Interviewer: How does a small protein hold onto helices where greasy side chains lie among charged ones, many of them acidic? That is the problem at this site on a bacterial HTH hxlR-type domain-containing protein.

The target sequence is: MFDETCIFSVAARFLGDKWTMIVLVALLERTKRYNELQKQIPTISPKMLAQTLKSLEEWGFISREVYPEIPPRVEYSLTPFGRSLMPTLSVLFDWAIENESKLRKIK

The starting minibinder, 68 residues long, is: RYEYLAESFYDLYERTGSEAFRSLYERARTSGDVSSILREFVREGRRVGVSPETSALVFLRAWEEAQQ

Co-folded model of the target and the binder:
């Protein structure tokens, strides 16, 4: 049965928070630790990065793995659900690039 | 200029043989006009069938370097 809430809800959250899309795409590259993400996205505050990772995990787009080392190693990676968003994001990014002049006029 | 973005285009040129990606490689190294570069990337990527994942990574790279 068709349920638009999941897809439109995801799109609305991405449009409302640039960090969720950026972090998601950064994890497409490979599984990463917190500090690797922070280095790749130096403009995000540590508080916002932690909050973004928590939201993505709660939404099921990423998984958080804790490995029993001393100290524990924590890694983040895309779930299959998170990876399935890439075609949709690509269409959105392509459209934005193709319509740049019109979009820059939006307040 | 956009050194890491240019590397992405060179990799695409090697994988696809598309001369447009070689041209984009040169332009990314020498130009600050990322908007024009990305428009051509979208056009050529659609033509040769660049995967959505690869496209997303190219956009991320452009965004990262534009923050500098």

Designer: Burying nonpolar surface generally pays, while burying a charge without a partner costs. Every structure and outcome here is computed, and none of these binders has been made or tested. The starting design has no reliably predicted position on the target.

Interviewer: With Leu57Val, in its fourth helix, would the binder hold on more firmly?

Designer: No, less firmly, by prediction. Neither version settles convincingly on the target, so contacts cannot explain the difference.

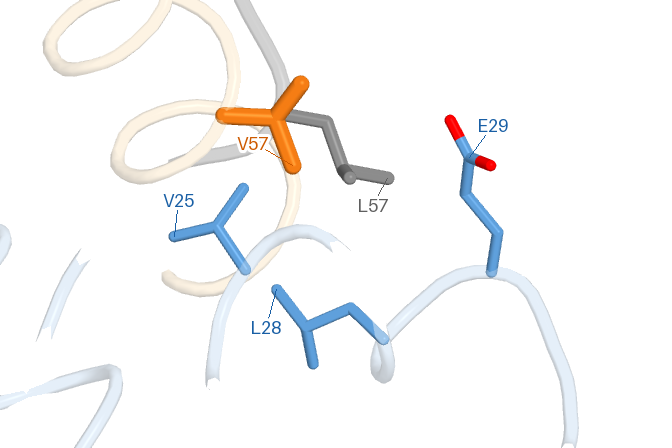
Leu57Val near target Val25, Leu28 and Glu29, with the old side chain gray, the new one orange and target residues blue. Throughout, dashed lines are the polar contacts of just the one model drawn; the discussion ignores those that don't recur across predictions.

Interviewer: Does combining Glu53Ala, Leu57Pro and Leu60His in that helix give a stronger binder or a weaker one?

Designer: A weaker one is predicted, again with no dependable placement. Proline can disrupt a helix, but its effect is not isolated here.

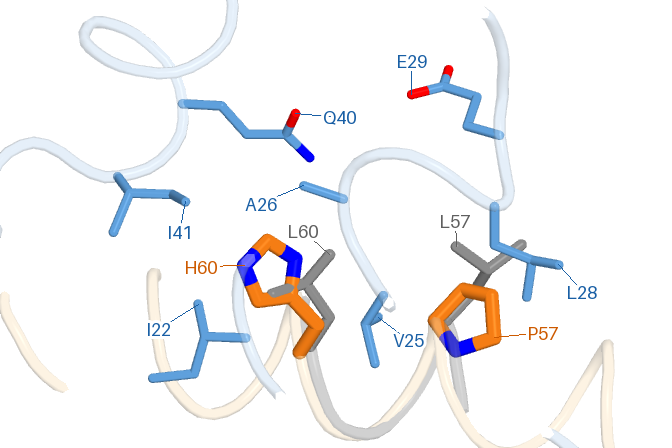
Leu60His and Leu57Pro near target Val25, Ala26, Leu28 and Glu29.

Interviewer: Would Ser35Glu in the third helix, with Pro52Leu and Glu64Arg in the fourth, bind less well than the start?

Designer: Yes, it is expected to bind less well. Its position is too uncertain to interpret, and the start remains the best design so far.

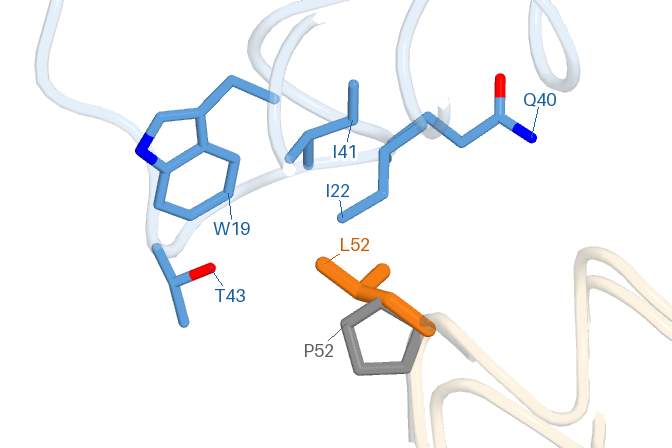
Pro52Leu, with the old binder laid onto the new pose, near target Trp19, Ile22 and Ile41.

Interviewer: Would Ala56Leu, in the fourth helix, make the hold firmer?

Designer: Yes, far firmer in the prediction, and it is carried forward. The binder now takes a well-defined position, with its Leu56 nestled among target Val25, Leu28, Met86, Leu89, Ser90 and Phe93. Leucine probably anchors it by filling a largely nonpolar pocket that alanine's methyl group cannot.

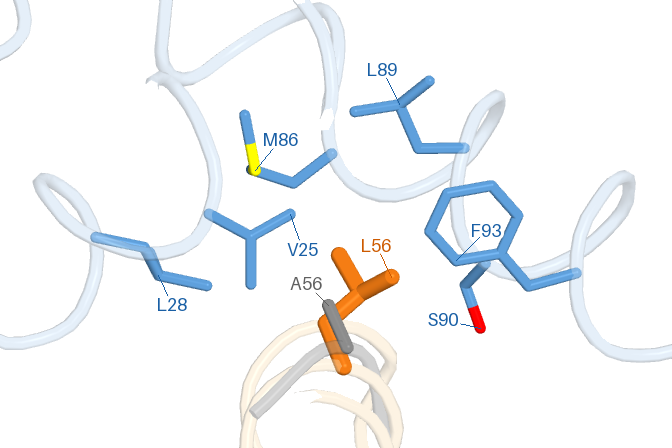
Ala56Leu among target Val25, Leu28, Met86, Leu89, Ser90 and Phe93.

Interviewer: Is the Val42Lys variant stronger or weaker than that design?

Designer: Much weaker, as modelled. In the binder's third helix, Val42 rests against target Asp94, Ile97 and Glu98. Lysine gains a salt bridge to target Asp94 and a hydrogen bond to Ser90, but leaves Ile97 and Glu98. The polar bonds apparently cannot replace valine's compact fit.

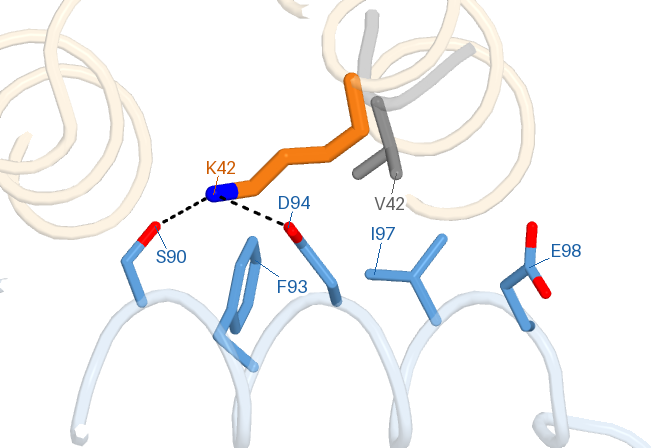
Val42Lys near target Ser90, Asp94, Ile97 and Glu98.

Interviewer: Would a variant with Arg39Tyr, Leu56Trp and Leu57Val bind less well?

Designer: Yes, far less well by prediction, and its placement becomes uncertain. It removes the arginine that pairs with target Glu100, enlarges the pocket residue and shortens the leucine lying against target Leu28 and Glu29. Any of these could contribute.

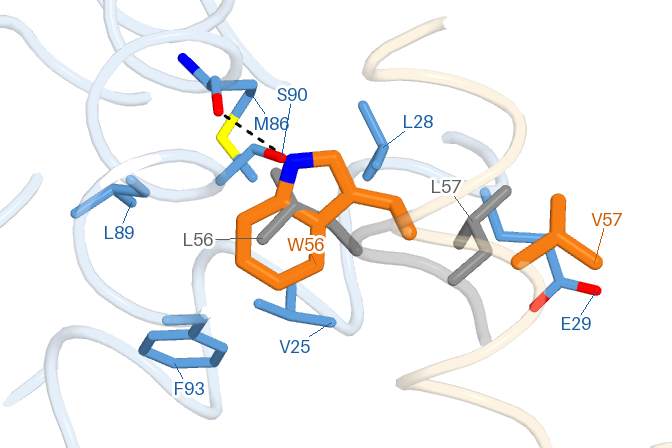
Leu56Trp and Leu57Val near target Leu28, Glu29, Met86 and Phe93.

Interviewer: With Val42Tyr, Arg46Tyr and Trp63His, would the binder grip more firmly?

Designer: No, the computed grip is far weaker, with no trustworthy arrangement. Besides replacing the compact valine, this gives up binder Arg46's salt bridge to target Glu98 and the broad Trp63 ring that covers target Ile22 and Ile41. Their shares of the loss are unknown.

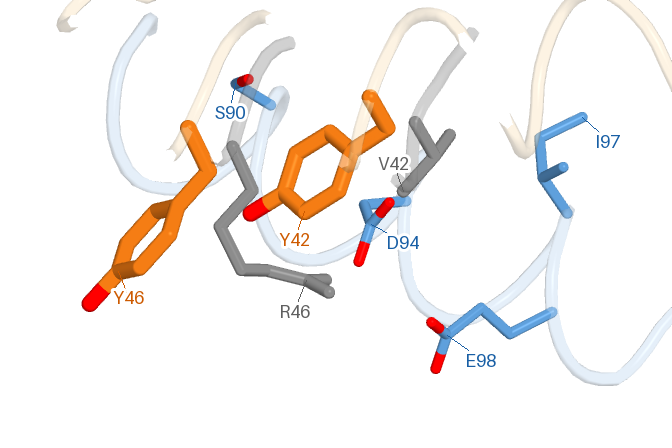
Val42Tyr and Arg46Tyr near target Asp94, Ile97 and Glu98.

Interviewer: Which describes Leu60Ala, stronger or weaker?

Designer: Weaker, according to the prediction. Binder Leu60 leans on target Val25, which alanine only grazes. Binder Arg61 also loses its salt bridge to target Glu29, although binder Glu64 no longer sits near that like charge. Reaching this nonpolar patch seems to need a larger side chain, so Ala56Leu is still the only mutation kept.

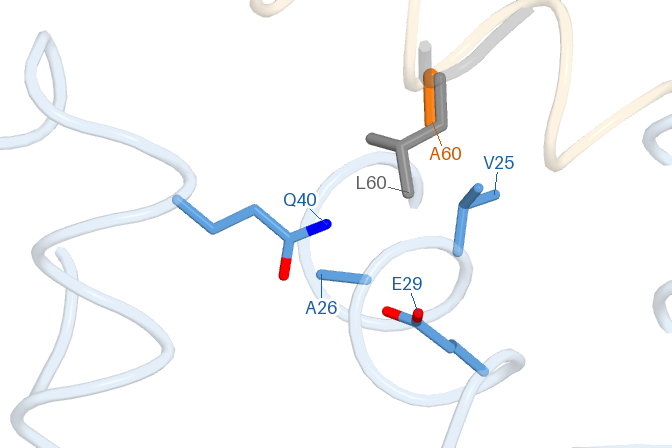
Leu60Ala near target Val25, Ala26, Glu29 and Gln40.

Interviewer: Would Phe59Tyr with Leu60Phe bind less well than the best design so far?

Designer: No, it is predicted to bind better, and both are kept. Binder Tyr59 preserves the ring's contact with target Phe93 and Ile97 and adds a hydrogen bond to Asp94. Binder Phe60 extends from target Val25 to Ala26 and Gln40. Meanwhile binder Glu64 stops crowding target Glu29's negative charge and no longer lies flush against Gln40. Either mutation, or both, could supply the gain.

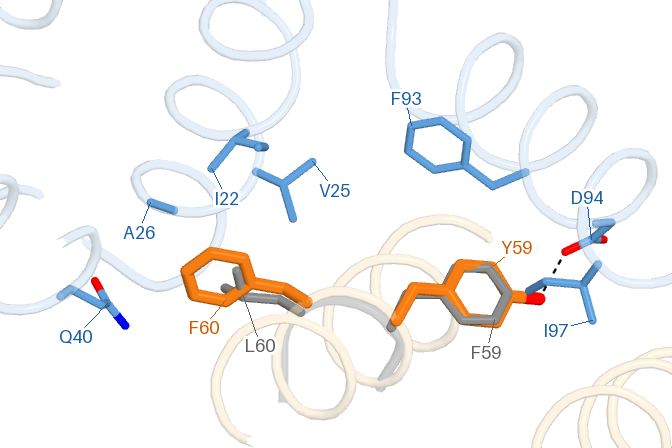
Leu60Phe and Phe59Tyr near target Val25, Ala26, Gln40, Phe93, Asp94 and Ile97.

Interviewer: From there, would Arg39Gln, Tyr59Glu and Phe60Tyr tighten the hold?

Designer: No, the modelled hold is much looser. Binder Gln39 hydrogen-bonds to the backbone of target Ile97, but the salt bridge to Glu100 is gone. Binder Glu59 puts a negative charge beside target Asp94, a likely repulsion, and binder Tyr60 lacks the contact with target Gln40. Binder Leu56 also slips off target Val25.

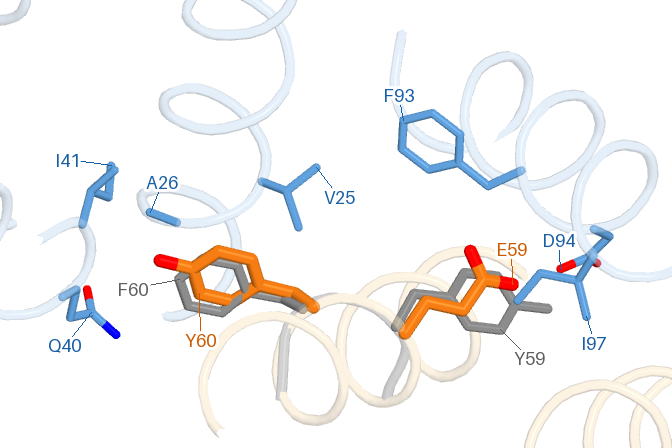
Phe60Tyr and Tyr59Glu near target Val25, Gln40, Phe93 and Asp94.

Interviewer: Does Leu56Trp alone make a stronger binder or a weaker one?

Designer: A far weaker one, by prediction. Tryptophan keeps all of leucine's neighbors, reaches target Met21 and hydrogen-bonds to the backbone of Met86. Yet binder Glu53 loses target Met86, binder Leu57 loses target Leu28, and binder Glu64 loses its hydrogen bond to target Gln40. The ring may be too bulky to let the rest of the helix seat properly.

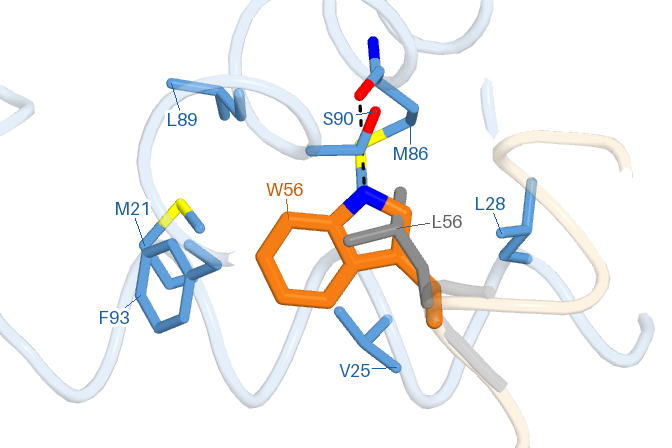
Leu56Trp among target Met21, Val25, Leu28, Met86 and Phe93.

Interviewer: Would Val42Ala, Leu57Tyr and Glu64Arg together bind less well?

Designer: Yes, predicted binding falls sharply. Binder Ala42 only brushes target Asp94, and binder Tyr57 keeps target Glu29 but loses Leu28. Binder Arg64 lies against target Gln40 in place of a hydrogen bond. Binder Phe60 leaves that glutamine, and binder Arg61 loses its salt bridge. Thinner nonpolar contact is a plausible cause.

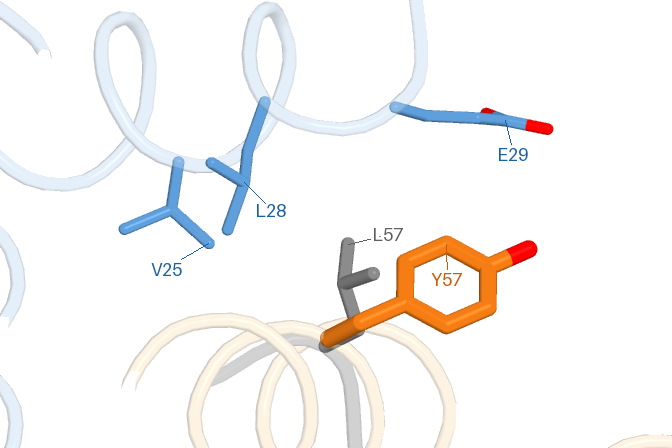
Leu57Tyr near target Val25, Leu28 and Glu29.

Interviewer: Would the binder hold more firmly with Glu53Trp, Phe60Leu and Trp63Val?

Designer: No, far less firmly, as computed. Binder Glu53 touches target Leu28 and Met86 and pairs with Arg83, whereas tryptophan retains only Leu28. Binder Leu60 reaches just target Val25, and binder Val63 makes no lasting contact. The salt bridges from binder Arg39 and Arg61 vanish too, so the losses span the interface.

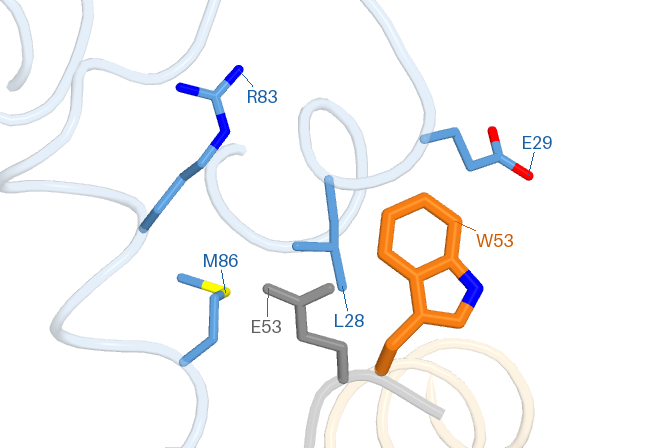
Glu53Trp near target Leu28, Arg83 and Met86.

Interviewer: Is Leu38Trp with Pro52Tyr stronger or weaker?

Designer: Much weaker in the prediction. Binder Trp38 still meets target Ile97, and binder Tyr52 adds target Ser90 to proline's contact with Pro87. However, binder Arg39 loses both target Ile97 and Glu100. The neighboring tryptophan may displace it, though losing proline at the start of the fourth helix could also matter.

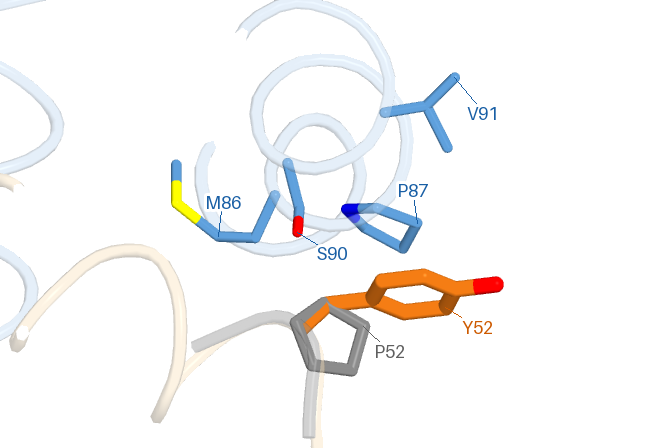
Pro52Tyr near target Pro87 and Ser90.

Interviewer: Would Ser35Asp, Arg39Glu and Glu53Phe reduce binding?

Designer: Yes, a large drop is predicted, and the binder has no clear placement. Its Ser35 and Arg39 both bond to target Glu100, so acids there would probably be repelled. Phenylalanine also cannot form the salt bridge to target Arg83.

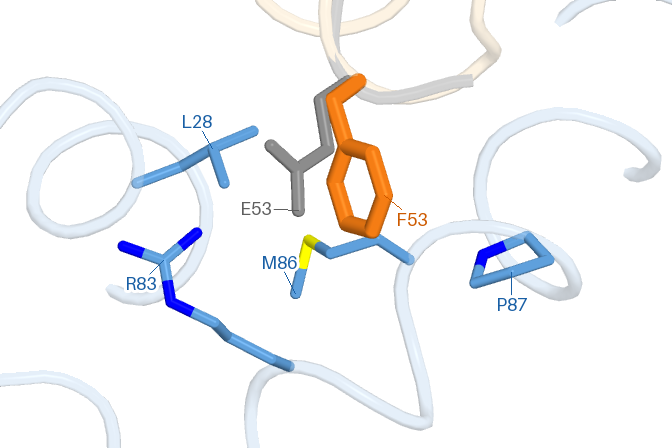
Glu53Phe, with the variant laid onto the earlier design's pose, near target Leu28, Arg83 and Met86.

Interviewer: With Glu64Arg, Glu65Asp and Gln67Asn, would the hold be firmer?

Designer: Yes, firmer by prediction, and all three join Ala56Leu, Phe59Tyr and Leu60Phe. Binder Arg64 rests against target Gln40, replacing glutamate's hydrogen bond, while binder Phe60 loses that neighbor. Binder position 65 still has no stable contact, and Asn67 skims target Pro42 as well as Thr43. These contacts do not clearly explain the gain. Less negative charge may suit this acidic site, but Glu64Arg also appears in two variants predicted to be weaker, and never alone.

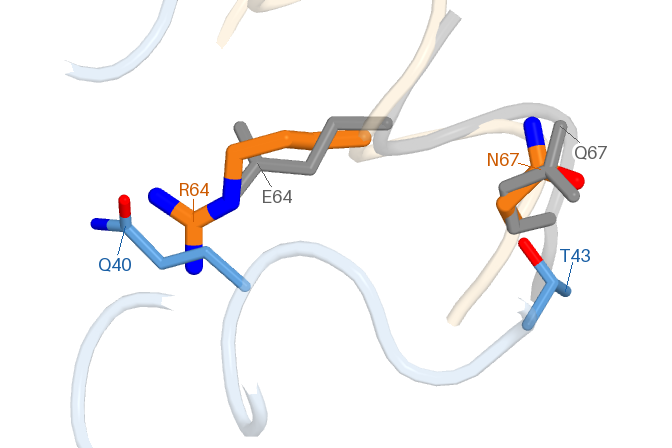
Glu64Arg and Gln67Asn near target Gln40 and Thr43.

Interviewer: Against that design, is Pro52Arg with Arg64Ala stronger or weaker?

Designer: Far weaker, as modelled. Binder Arg52 keeps target Pro87 and adds contact and a backbone hydrogen bond with Ser90, while binder Ala64 hardly reaches target Gln40. Binder Tyr4 bonds to target Glu29, and binder Phe60 regains target Gln40. But binder Val42 parts from target Asp94 and binder Glu53 from target Met86, suggesting a shift that outweighs the additions.

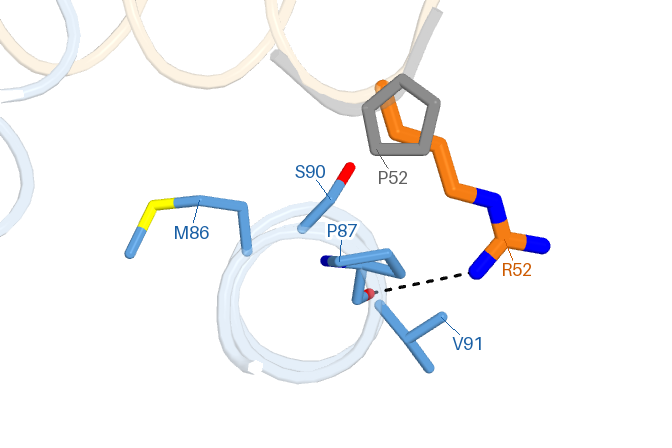
Pro52Arg near target Met86, Pro87 and Ser90.

Interviewer: Would Ser55Leu, Tyr59Phe and Phe60Leu bind less well?

Designer: Yes, far less well by prediction, with no reliable position. The hydroxyl that bonds to target Asp94 goes, as does the ring over target Val25 and Ala26. Still, an earlier design takes a clear position with Phe59 and Leu60, so those reversions may not be the whole cause.

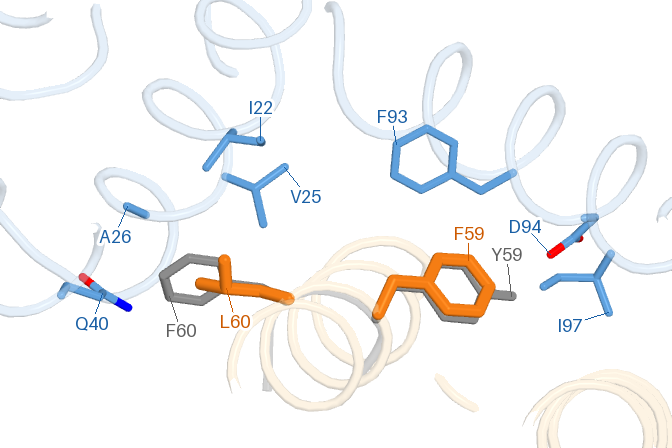
Phe60Leu and Tyr59Phe near target Val25, Ala26, Phe93 and Asp94.

Interviewer: Would Ser55Leu by itself give a firmer hold?

Designer: No, a much weaker one is expected. Serine and leucine both make only glancing contact with target Ser90 and Asp94, so the contacts leave this unexplained. A larger, greasy side chain may fit poorly beside those polar groups.

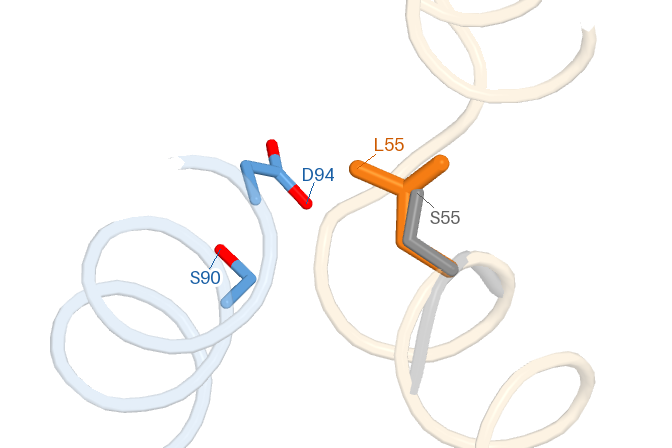
Ser55Leu near target Ser90 and Asp94.

Interviewer: Which design comes out best overall?

Designer: The one carrying Ala56Leu, Phe59Tyr, Leu60Phe, Glu64Arg, Glu65Asp and Gln67Asn. It is predicted to bind far better than the start, with a confidently modelled interface.

Its sequence is: RYEYLAESFYDLYERTGSEAFRSLYERARTSGDVSSILREFVREGRRVGVSPETSLLVYFRAWRDANQ

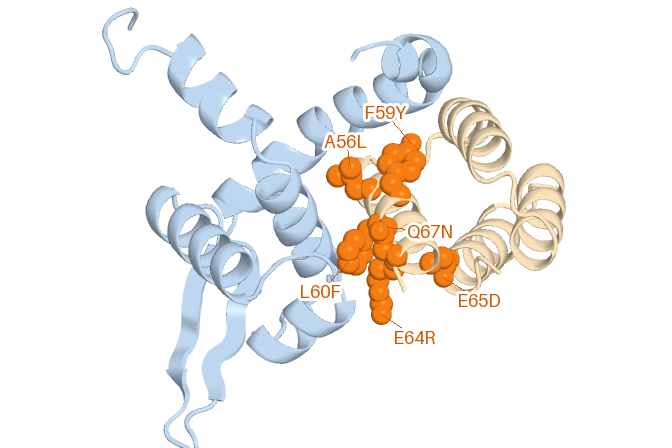
The whole final complex, with the target pale blue, the binder pale orange and side chains that differ from the start as orange spheres.

Interviewer: So what does this target want from a binder?

Designer: The predictions favor leucine at binder position 56, in the pocket lined by target Val25, Leu28, Met86, Leu89 and Phe93, where alanine seems too small and tryptophan too large. Single mutations also favor the binder's compact Val42 over lysine, small Ser55 over leucine, and more nonpolar bulk than alanine at position 60.

The other preferences rest mainly on combined mutations and modelled contacts. Binder Tyr59 and Phe60 are favored as a pair, with Leu38, Pro52, Leu57 and Trp63 covering nearby nonpolar surface. Around them, charges are matched: binder Arg39, Arg46 and Arg61 meet target Glu100, Glu98 and Glu29 respectively, and binder Glu53 meets target Arg83.

The predictions argue against acids facing target Asp94 or Glu100, against trimming the nonpolar side chains that meet the target, and against larger residues that gain local contacts while their neighbors lose theirs.